Designing an antibody Fv against a DUF4440 domain-containing protein

The target, a DUF4440 domain-containing protein from Exiguobacterium: MTLENTMHQLQESMLKGDLTQVSHLLSPEFTFIDALGRSFDAETYLDHYVDPENIRWLSRTDDFSYIDHFEDTAIQYSLTEDRFEYGTTQYVGRFRVVSVYRATTEGWKWHFGQLTSLDPS

The starting Fv, numbered sequentially along each chain: VH: QVQLVQSGGEVKKPGASVKVSCKASGYSLTNGPVSWVRQAPGQGLEWMGWIWAMFGQTKYAQKVQGRVSMTIDTHTSTANMELRSLRSDDTAVYYCAKEGVRRRRDGGYYSEEVWGQGTTVTVSS VL: DVVMTQSPLSLPVTLGQPASISCRSSQSLVNSGGNTYLSWFQQRPGQSPRRLIYKVSNRDSGVPDRFSGSGSGTDFTLKISRVEAEDVGVYYCMQNLNETWTFGGGTKVEIK

Folding the sequences together gives this model.
């Protein structure tokens, strides 16, 4: 699976809330750092950020994105506008996202993500 | 029990600032936004904005944009709303409100809405 | 932005009879995914607001089934099938489609 295919499947799976497919696209050592600086592993990331019973992603658009590609590692820098539902209400958030992908024998996997707010509180 | 307990009422002069606090118990203020709504005497509800600590995001109503700041102190589980350059038409009861998604014992989630008791702010010369 | 218009402004009702409150938005409240973001709130005298209905017709936990919501697009209705004494208060519709919230002007329900 190419890096581009991994990135596309990851976004599609997150918008569908497909926990199994998102989990498959994460590396075993996956780490996510949220806007509060909290650290999540694959299981806790899925619970807090992917499970549609907790949060439902409705759309994500990239205003800007580029990739530094190395032999078995890629670093994606993007600016996003995300629309999501929490509880009964729709919200919009704007973020800087940094993602690290690693090539494995099973294809490219999402290895690290960090989310920074563009609208500081 | 999930509760939002607000700071006490205040009397202010025009041009001053006010800070209303909203302390949560039994509830995380980081997961899900905290919203602020005010109600002038004899009037309806007016949304002021929300803050979502988990995403570091805020949105303010256009009428108060530039005069309002909303923050969350995760150490004390307290949301704060500051309104600056007060005018007499800022006299109102100020409410905080939160909707949270909580985990059930069976592994699912449910949504729960909670409002603070309100804080009366009076602006008079 | 979105204007929310409620009618009537005042609704005197006889105990045990039905009541109906209308809310109209200046824009459709349906998002691209087909969900409609219209809620109803109740504020009893001297109390904080309480949500009754979300997404047009879904009752919140603990809300009696005599309350029902209906409507689509821009026109919405809250019905109380049999008004009880504790239903006295002001009722507000609210939209939250476009990251901001807008409340209607309110409908005061009283027992006559």
């Amino acid at each position: 699976m190419t890096l581009e295919n991994t990135m596309h499947q990851l976004q599609e799976s997150m918008l569908k809330g497909d926990l199994t497919q998102v989990s498959h696209l994460l590396s075993p050592e996956f780490t996510f750092i949220d806007a509060l600086g909290r650290s999540f592993d694959a299981e806790t990331y899925l619970d807090h950020y992917v499970d549609p019973e907790n949060i439902r992603w409705l759309s994500r658009t990239d205003d800007f994105s580029y990739i530094d590609h190395f032999e078995d590692t890629a670093i994606q820098y993007s600016l996003t506008e995300d629309r999501f539902e929490y509880g009964t209400t729709q919200y919009v958030g704007r973020f800087r996202v940094v993602s690290v992908y690693r090539a494995t024998t099973e294809g490219w996997k999402w290895h690290f993500g960090q989310l920074t707010s563009l609208d500081p509180s | 029990q999930v509760q939002l307990v607000q700071s006490g009422g205040e009397v202010k002069k025009p041009g001053a600032s006010v800070k209303v606090s909203c302390k949560a118990s039994g509830y995380s203020l980081t997961n899900g936004p905290v919203s602020w709504v005010r109600q002038a005497p004899g009037q309806g509800l007016e949304w002021m904005g929300w803050i979502w600590a988990m995403f570091g995001q805020t949105k303010y109503a256009q009428k108060v944009q530039g005069r309002v700041s909303m923050t969350i102190d995760t150490h004390t589980s307290t949301a704060n709303m500051e309104l600056r350059s007060l005018r007499s038409d800022d006299t109102a009861v100020y409410y905080c409100a939160k909707e949270g998604v909580r985990r059930r014992r069976d592994g699912g989630y449910y949504s729960e809405e909670v409002w603070g008791q309100g804080t009366t702010v009076t602006v008079s010369s | 932005d979105v204007v929310m218009t409620q009618s009537p402004l005042s609704l005197p009702v006889t105990l045990g009879q039905p009541a109906s409150i209308s809310c109209r938005s200046s824009q459709s409240l349906v998002n691209s995914g087909g969900n409609t973001y219209l809620s109803w709130f109740q504020q009893r005298p001297g109390q904080s607001p309480r949500r009754l209905i979300y997404k047009v017709s879904n009752r919140d936990s603990g809300v009696p089934d005599r309350f029902s919501g209906s409507g689509s697009g821009t026109d919405f209705t809250l019905k109380i099938s049999r008004v009880e004494a504790e239903d006295v208060g002001v009722y507000y519709c609210m939209q939250n489609l476009n990251e901001t919230w807008t409340f209607g002007g309110g409908t005061k329900v009283e027992i006559k």

All structures and binding outcomes here were predicted by computation, and none was measured.

The first design changed heavy-chain tryptophan 52 to phenylalanine, phenylalanine 55 to leucine and threonine 58 to serine, all in CDR-H2. Trp52 had rested against the target's Phe84, Tyr86 and Tyr91, Phe55 in its hydrophobic patch of Tyr49, Ile55, Trp57, Phe84 and Phe95, and Thr58 against its Ser121. The result was expected to be a stronger binder and became the working design. Phe52 kept the same aromatic partners, Leu55 lost the target's Ile55, and Ser58 only grazed the target's tail. No single edit could be credited.

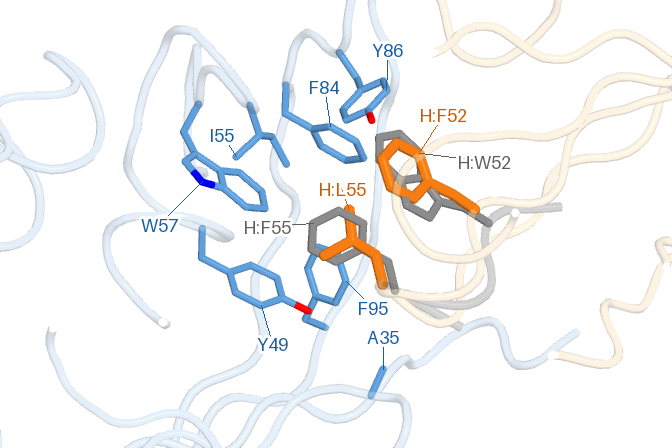
Heavy-chain phenylalanine 55 to leucine and tryptophan 52 to phenylalanine near target Tyr49, Phe84 and Tyr86, with old side chains gray, new ones orange and target residues blue. The close-ups each come from a single predicted structure, whose polar contacts are dashed; a bond that most other predictions lack is treated as absent in the text.

Next, heavy-chain leucine 55, touching the target's Tyr49, Trp57, Phe84 and Phe95, went back to phenylalanine. A stronger binder was expected, and the edit was carried forward. The ring regained the target's Ile55 and probably filled this largely aromatic patch better. The earlier gain therefore likely came from heavy-chain position 52, 58 or both.

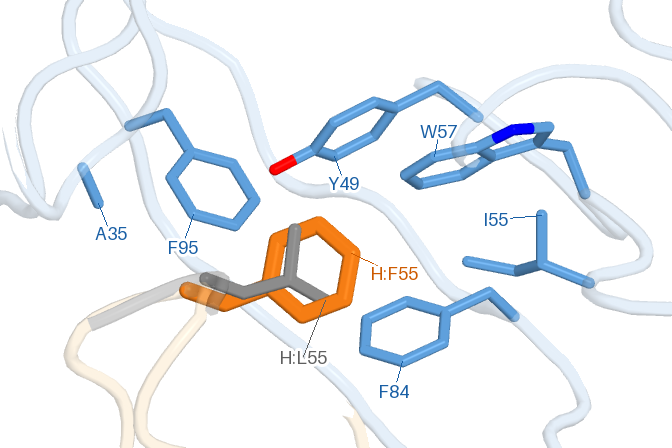
Heavy-chain leucine 55 to phenylalanine among target Tyr49, Ile55, Trp57, Phe84 and Phe95.

In CDR-H3, heavy-chain tyrosine 109 was changed to alanine. It had hydrogen-bonded to the target's Asp47 and leaned on Glu53 and Asn54. Predicted binding stayed about level, so the working design stood. Alanine retained only Glu53, while heavy-chain Arg103 gained a salt bridge to the target's Asp51, which may have compensated.

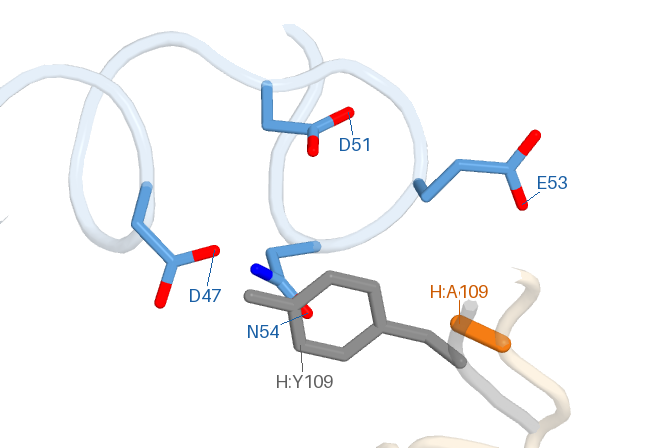
Heavy-chain tyrosine 109 to alanine near target Asp47, Asp51, Glu53 and Asn54.

Heavy-chain phenylalanine 55 to glycine removed the side chain seated in the hydrophobic patch. This design was expected to be a much weaker binder and was set aside. Glycine merely brushed the target's Ala35, Phe95 and Ser117, and heavy-chain Gly56 lost its backbone hydrogen bond to that serine. New contacts from heavy-chain Asn31 and Met54 apparently could not replace the buried ring.

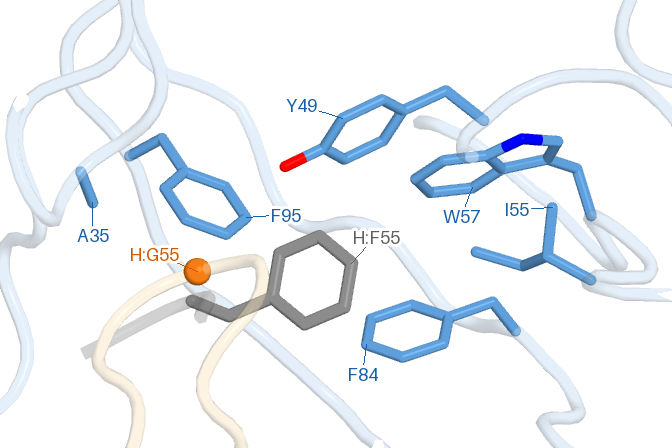
Heavy-chain phenylalanine 55 to glycine beside target Ala35, Tyr49, Trp57, Phe84 and Phe95.

Another design combined heavy-chain phenylalanine 52 to leucine and glycine 100 to alanine with light-chain tyrosine 37 to arginine. Phe52 had met the target's Phe84, Tyr86 and Tyr91, and Gly100 had skimmed Tyr86. Tyr37, in CDR-L1, had hydrogen-bonded to the target's Glu85 and lain against Thr89 and Gln90. The prediction was for a far weaker binder, and the edits were dropped. The complex could not be modelled reliably, so no contacts explained the loss, though removing rings from both chains may have contributed.

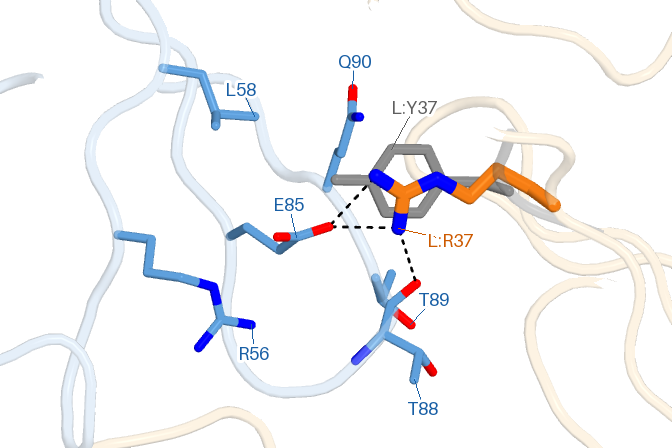
Light-chain tyrosine 37 to arginine, with target Glu85, Thr88, Thr89 and Gln90.

Heavy-chain glutamate 99 to tyrosine altered a CDR-H3 residue that touched the target's Gly87 and hydrogen-bonded to both the backbone and side chain of Thr88. Neither a stronger nor a weaker binder was expected, and glutamate stayed. Tyrosine kept the backbone bond, lost the other and reached the target's Tyr86, plausibly an even trade.

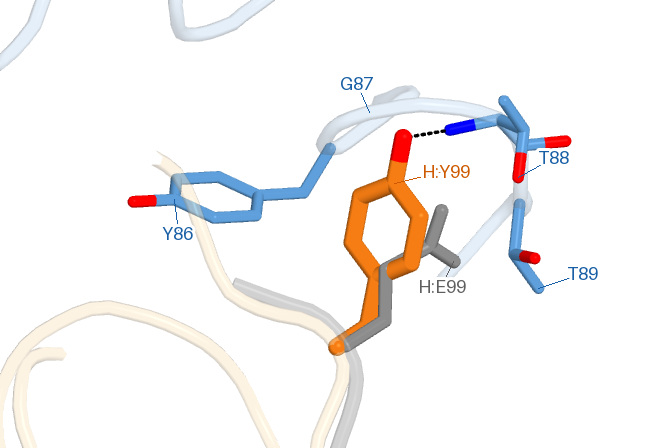
Heavy-chain glutamate 99 to tyrosine beside target Tyr86, Gly87 and Thr88.

Heavy-chain phenylalanine 55, with its ring in the hydrophobic patch, was then changed to proline. A much weaker binder was predicted, leaving the working design as it was. Proline reached only the target's Phe95, and heavy-chain Asn31 lost its backbone bond to the target's Tyr86. Proline is nonpolar but short and restricts the backbone, so it probably could not span the patch.

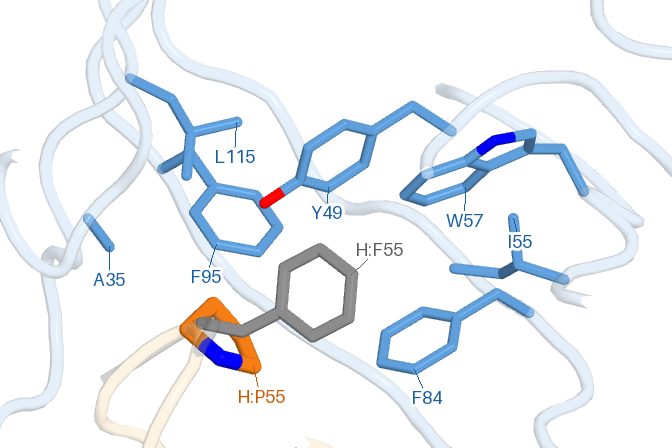
Heavy-chain phenylalanine 55 to proline near target Tyr49, Trp57, Phe84 and Phe95.

In CDR-L3, light-chain asparagine 96, which sat against the target's Thr89, became alanine. This was expected to be a stronger binder and took over as the working design. The backbone of Ala96 hydrogen-bonded to the target's Gln90, and light-chain Tyr37 gained contact with the target's Leu58. Removing an amide that had no hydrogen bond to the target may have let the light chain settle more snugly.

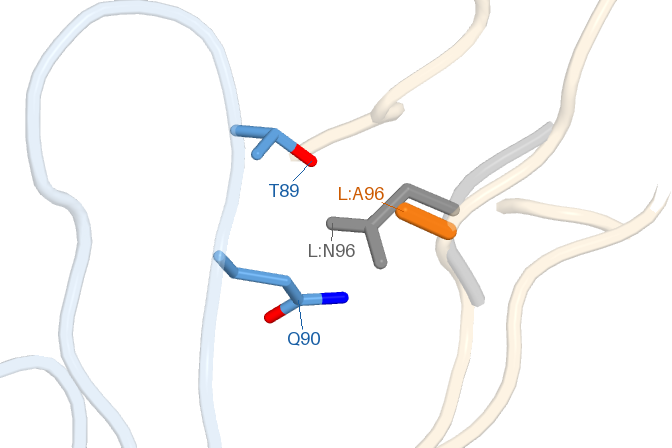
Light-chain asparagine 96 to alanine beside target Thr89 and Gln90.

Light-chain tyrosine 37 to serine replaced a residue that now touched the target's Leu58, Thr89 and Gln90 and hydrogen-bonded to Glu85. The expectation was a weaker binder, so tyrosine remained. Serine only grazed the target's Thr88, and light-chain Arg51 lost its hold on that threonine. The ring likely supplied both contact surface and the reach to deliver a hydroxyl to the target's Glu85.

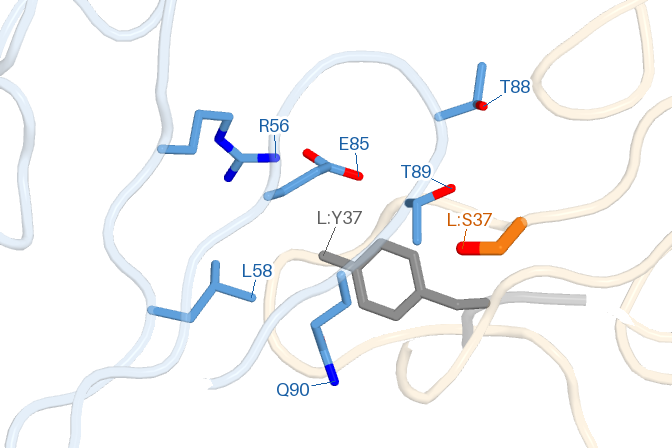
Light-chain tyrosine 37 to serine near target Leu58, Glu85, Thr88, Thr89 and Gln90.

Three heavy-chain edits came together next: phenylalanine 55 to proline, serine 58 to arginine and arginine 103 to tyrosine. Phe55 had filled the hydrophobic patch, Ser58 had hydrogen-bonded to the target's Ser121, and Arg103 had formed a salt bridge with its Asp47. The combination was expected to be a far weaker binder and was discarded. Pro55 bonded to the backbone of the target's Ala35 but missed Ile55 and Trp57. Arg58 lay against the target's Ser121, and Tyr103 traded the salt bridge for contacts including its Glu53 and Arg56. Given its earlier result alone, proline was the likeliest cause.

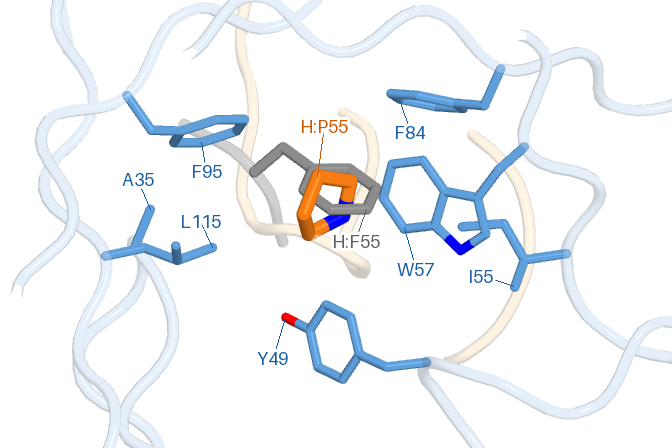
Heavy-chain phenylalanine 55 to proline with target Ala35, Tyr49, Phe84 and Phe95.

Heavy-chain serine 58 to arginine was then tried alone, replacing the hydrogen-bond partner of the target's Ser121. Expected binding was essentially unchanged, and serine was kept. Arginine gained a salt bridge and a backbone hydrogen bond to the target's Asp119. Charge pairs at an exposed chain end compete with water, which may explain the lack of benefit.

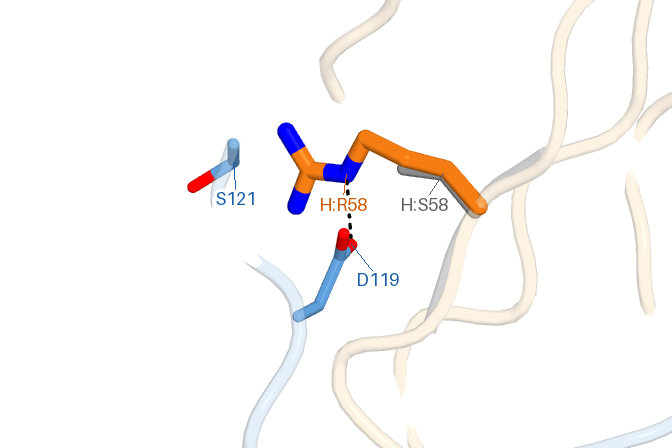
Heavy-chain serine 58 to arginine beside target Asp119 and Ser121.

The following design changed heavy-chain asparagine 31 to methionine, phenylalanine 55 to valine and glycine 56 to alanine. Asn31, in CDR-H1, had hydrogen-bonded to the target's Arg38 and Tyr86, Phe55 had occupied the patch, and Gly56 had bonded to the target's Ser117. It was predicted to be a much weaker binder and was not kept. Met31 gave up its bonds for contact with the target's His48, Val55 reached only its Phe84 and Phe95, and Ala56 preserved the backbone bond. An underfilled patch was a plausible cause, though no edit was isolated.

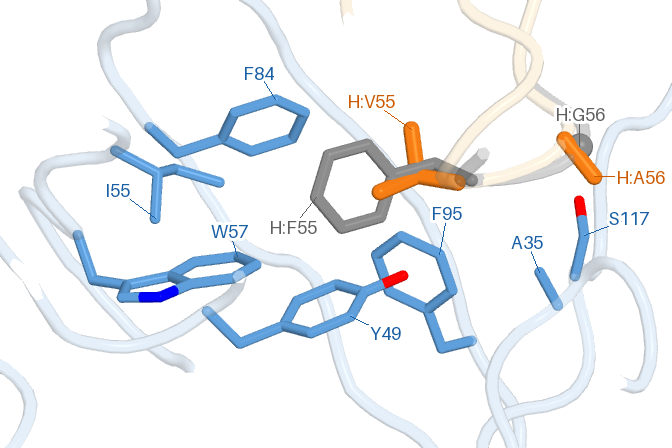
Heavy-chain phenylalanine 55 to valine and glycine 56 to alanine near target Phe84, Phe95 and Ser117.

Heavy-chain phenylalanine 52 to leucine, now on its own, replaced the ring lying against the target's Phe84, Tyr86 and Tyr91. A weaker binder was expected, so phenylalanine stayed. Leucine held only Phe84, and light-chain Ala96 lost its bond to the target's Gln90. A flat aromatic face seemed necessary to reach the target's tyrosines, as tryptophan also had.

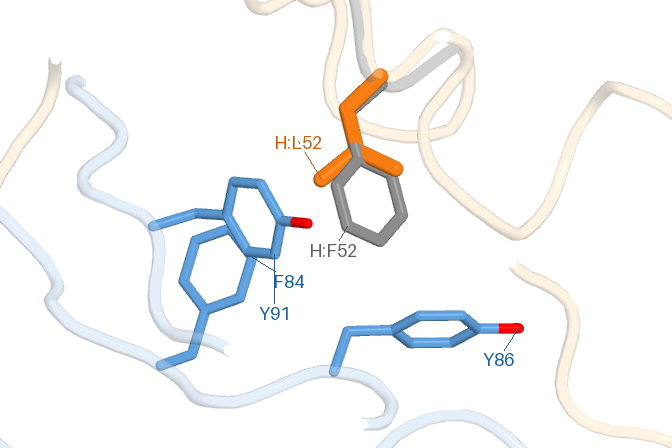
Heavy-chain phenylalanine 52 to leucine beside target Phe84, Tyr86 and Tyr91.

Heavy-chain phenylalanine 52 to tyrosine was joined by phenylalanine 55 to valine and serine 111 to glutamine. The phenylalanines had occupied their aromatic sites, while Ser111, in CDR-H3, had lightly touched the target's Gly87 and Thr88. This design was expected to be a far weaker binder and was left behind. Tyr52 kept the target's Phe84, Tyr86 and Tyr91, and Gln111 met its Gly87, but Val55 again lost its Tyr49, Ile55 and Trp57. That pointed toward valine without clearing the other edits.

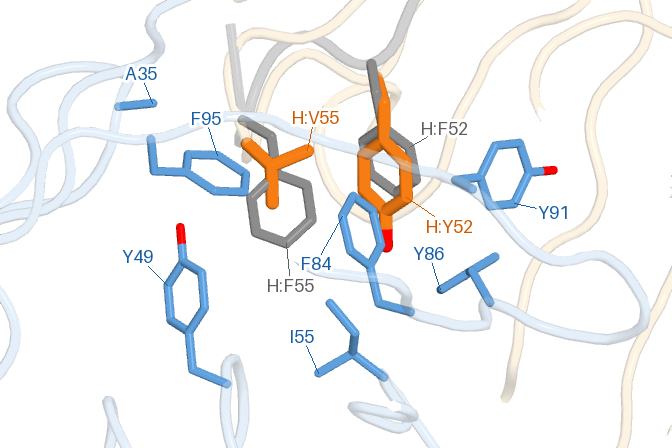
Heavy-chain phenylalanine 55 to valine and phenylalanine 52 to tyrosine among target Tyr49, Phe84, Tyr86, Tyr91 and Phe95.

A further design changed heavy-chain glycine 56 to histidine, valine 101 to tyrosine and arginine 103 to lysine. These had respectively bonded to the target's Ser117, touched its Tyr86 and paired with its Asp47. The outcome was a weaker expected binder, and the working design held. All those contacts survived and Tyr101 added a hydrogen bond to the target's Asn54, although heavy-chain Tyr109 lost its bond to the target's Asp47. The contacts did not clearly explain the decline.

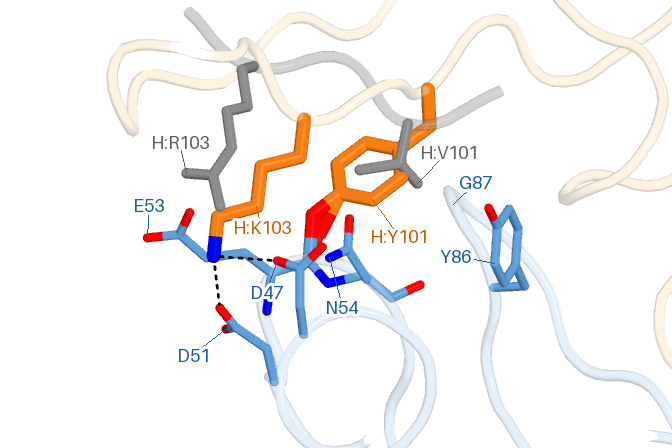
Heavy-chain valine 101 to tyrosine and arginine 103 to lysine near target Asp47, Asn54 and Tyr86.

Light-chain tyrosine 54, a framework residue resting on the target's Thr88, was changed to tryptophan. An equally strong binder, or nearly so, was expected, and tyrosine was retained. Tryptophan touched the same threonine, so the larger ring apparently found nothing more to hold.

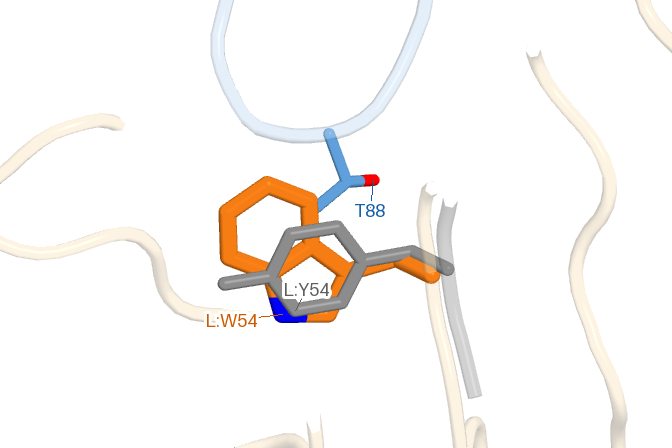
Light-chain tyrosine 54 to tryptophan beside target Thr88.

The best design overall carried heavy-chain tryptophan 52 to phenylalanine, heavy-chain threonine 58 to serine and light-chain asparagine 96 to alanine. It was expected to be a much stronger binder than the start, with a confidently modelled interface.

Its sequence: VH: QVQLVQSGGEVKKPGASVKVSCKASGYSLTNGPVSWVRQAPGQGLEWMGWIFAMFGQSKYAQKVQGRVSMTIDTHTSTANMELRSLRSDDTAVYYCAKEGVRRRRDGGYYSEEVWGQGTTVTVSS VL: DVVMTQSPLSLPVTLGQPASISCRSSQSLVNSGGNTYLSWFQQRPGQSPRRLIYKVSNRDSGVPDRFSGSGSGTDFTLKISRVEAEDVGVYYCMQALNETWTFGGGTKVEIK

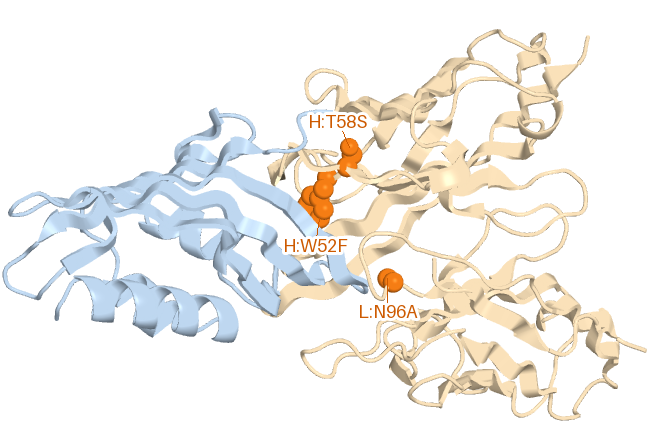
The whole final complex, with the target pale blue, the binder pale orange and side chains that differ from the start as orange spheres.

The predictions favored well-placed aromatic rings above all. Heavy-chain position 55 needed phenylalanine to span the target's Tyr49, Ile55, Trp57, Phe84 and Phe95. Heavy-chain position 52 needed a ring against the target's Phe84, Tyr86 and Tyr91, with phenylalanine in the best design. On the light chain, the predictions favored Tyr37 against the target's Leu58, Glu85 and Gln90, and a small alanine at position 96, whose backbone bonded to that glutamine.

The substitutions tried singly at heavy-chain positions 58, 99 and 109 and light-chain position 54 made little predicted difference, even when one added a salt bridge. The edits to avoid were those that removed the key rings: leucine at heavy-chain 52 or 55, serine at light-chain 37, and especially glycine, proline and probably valine at heavy-chain 55.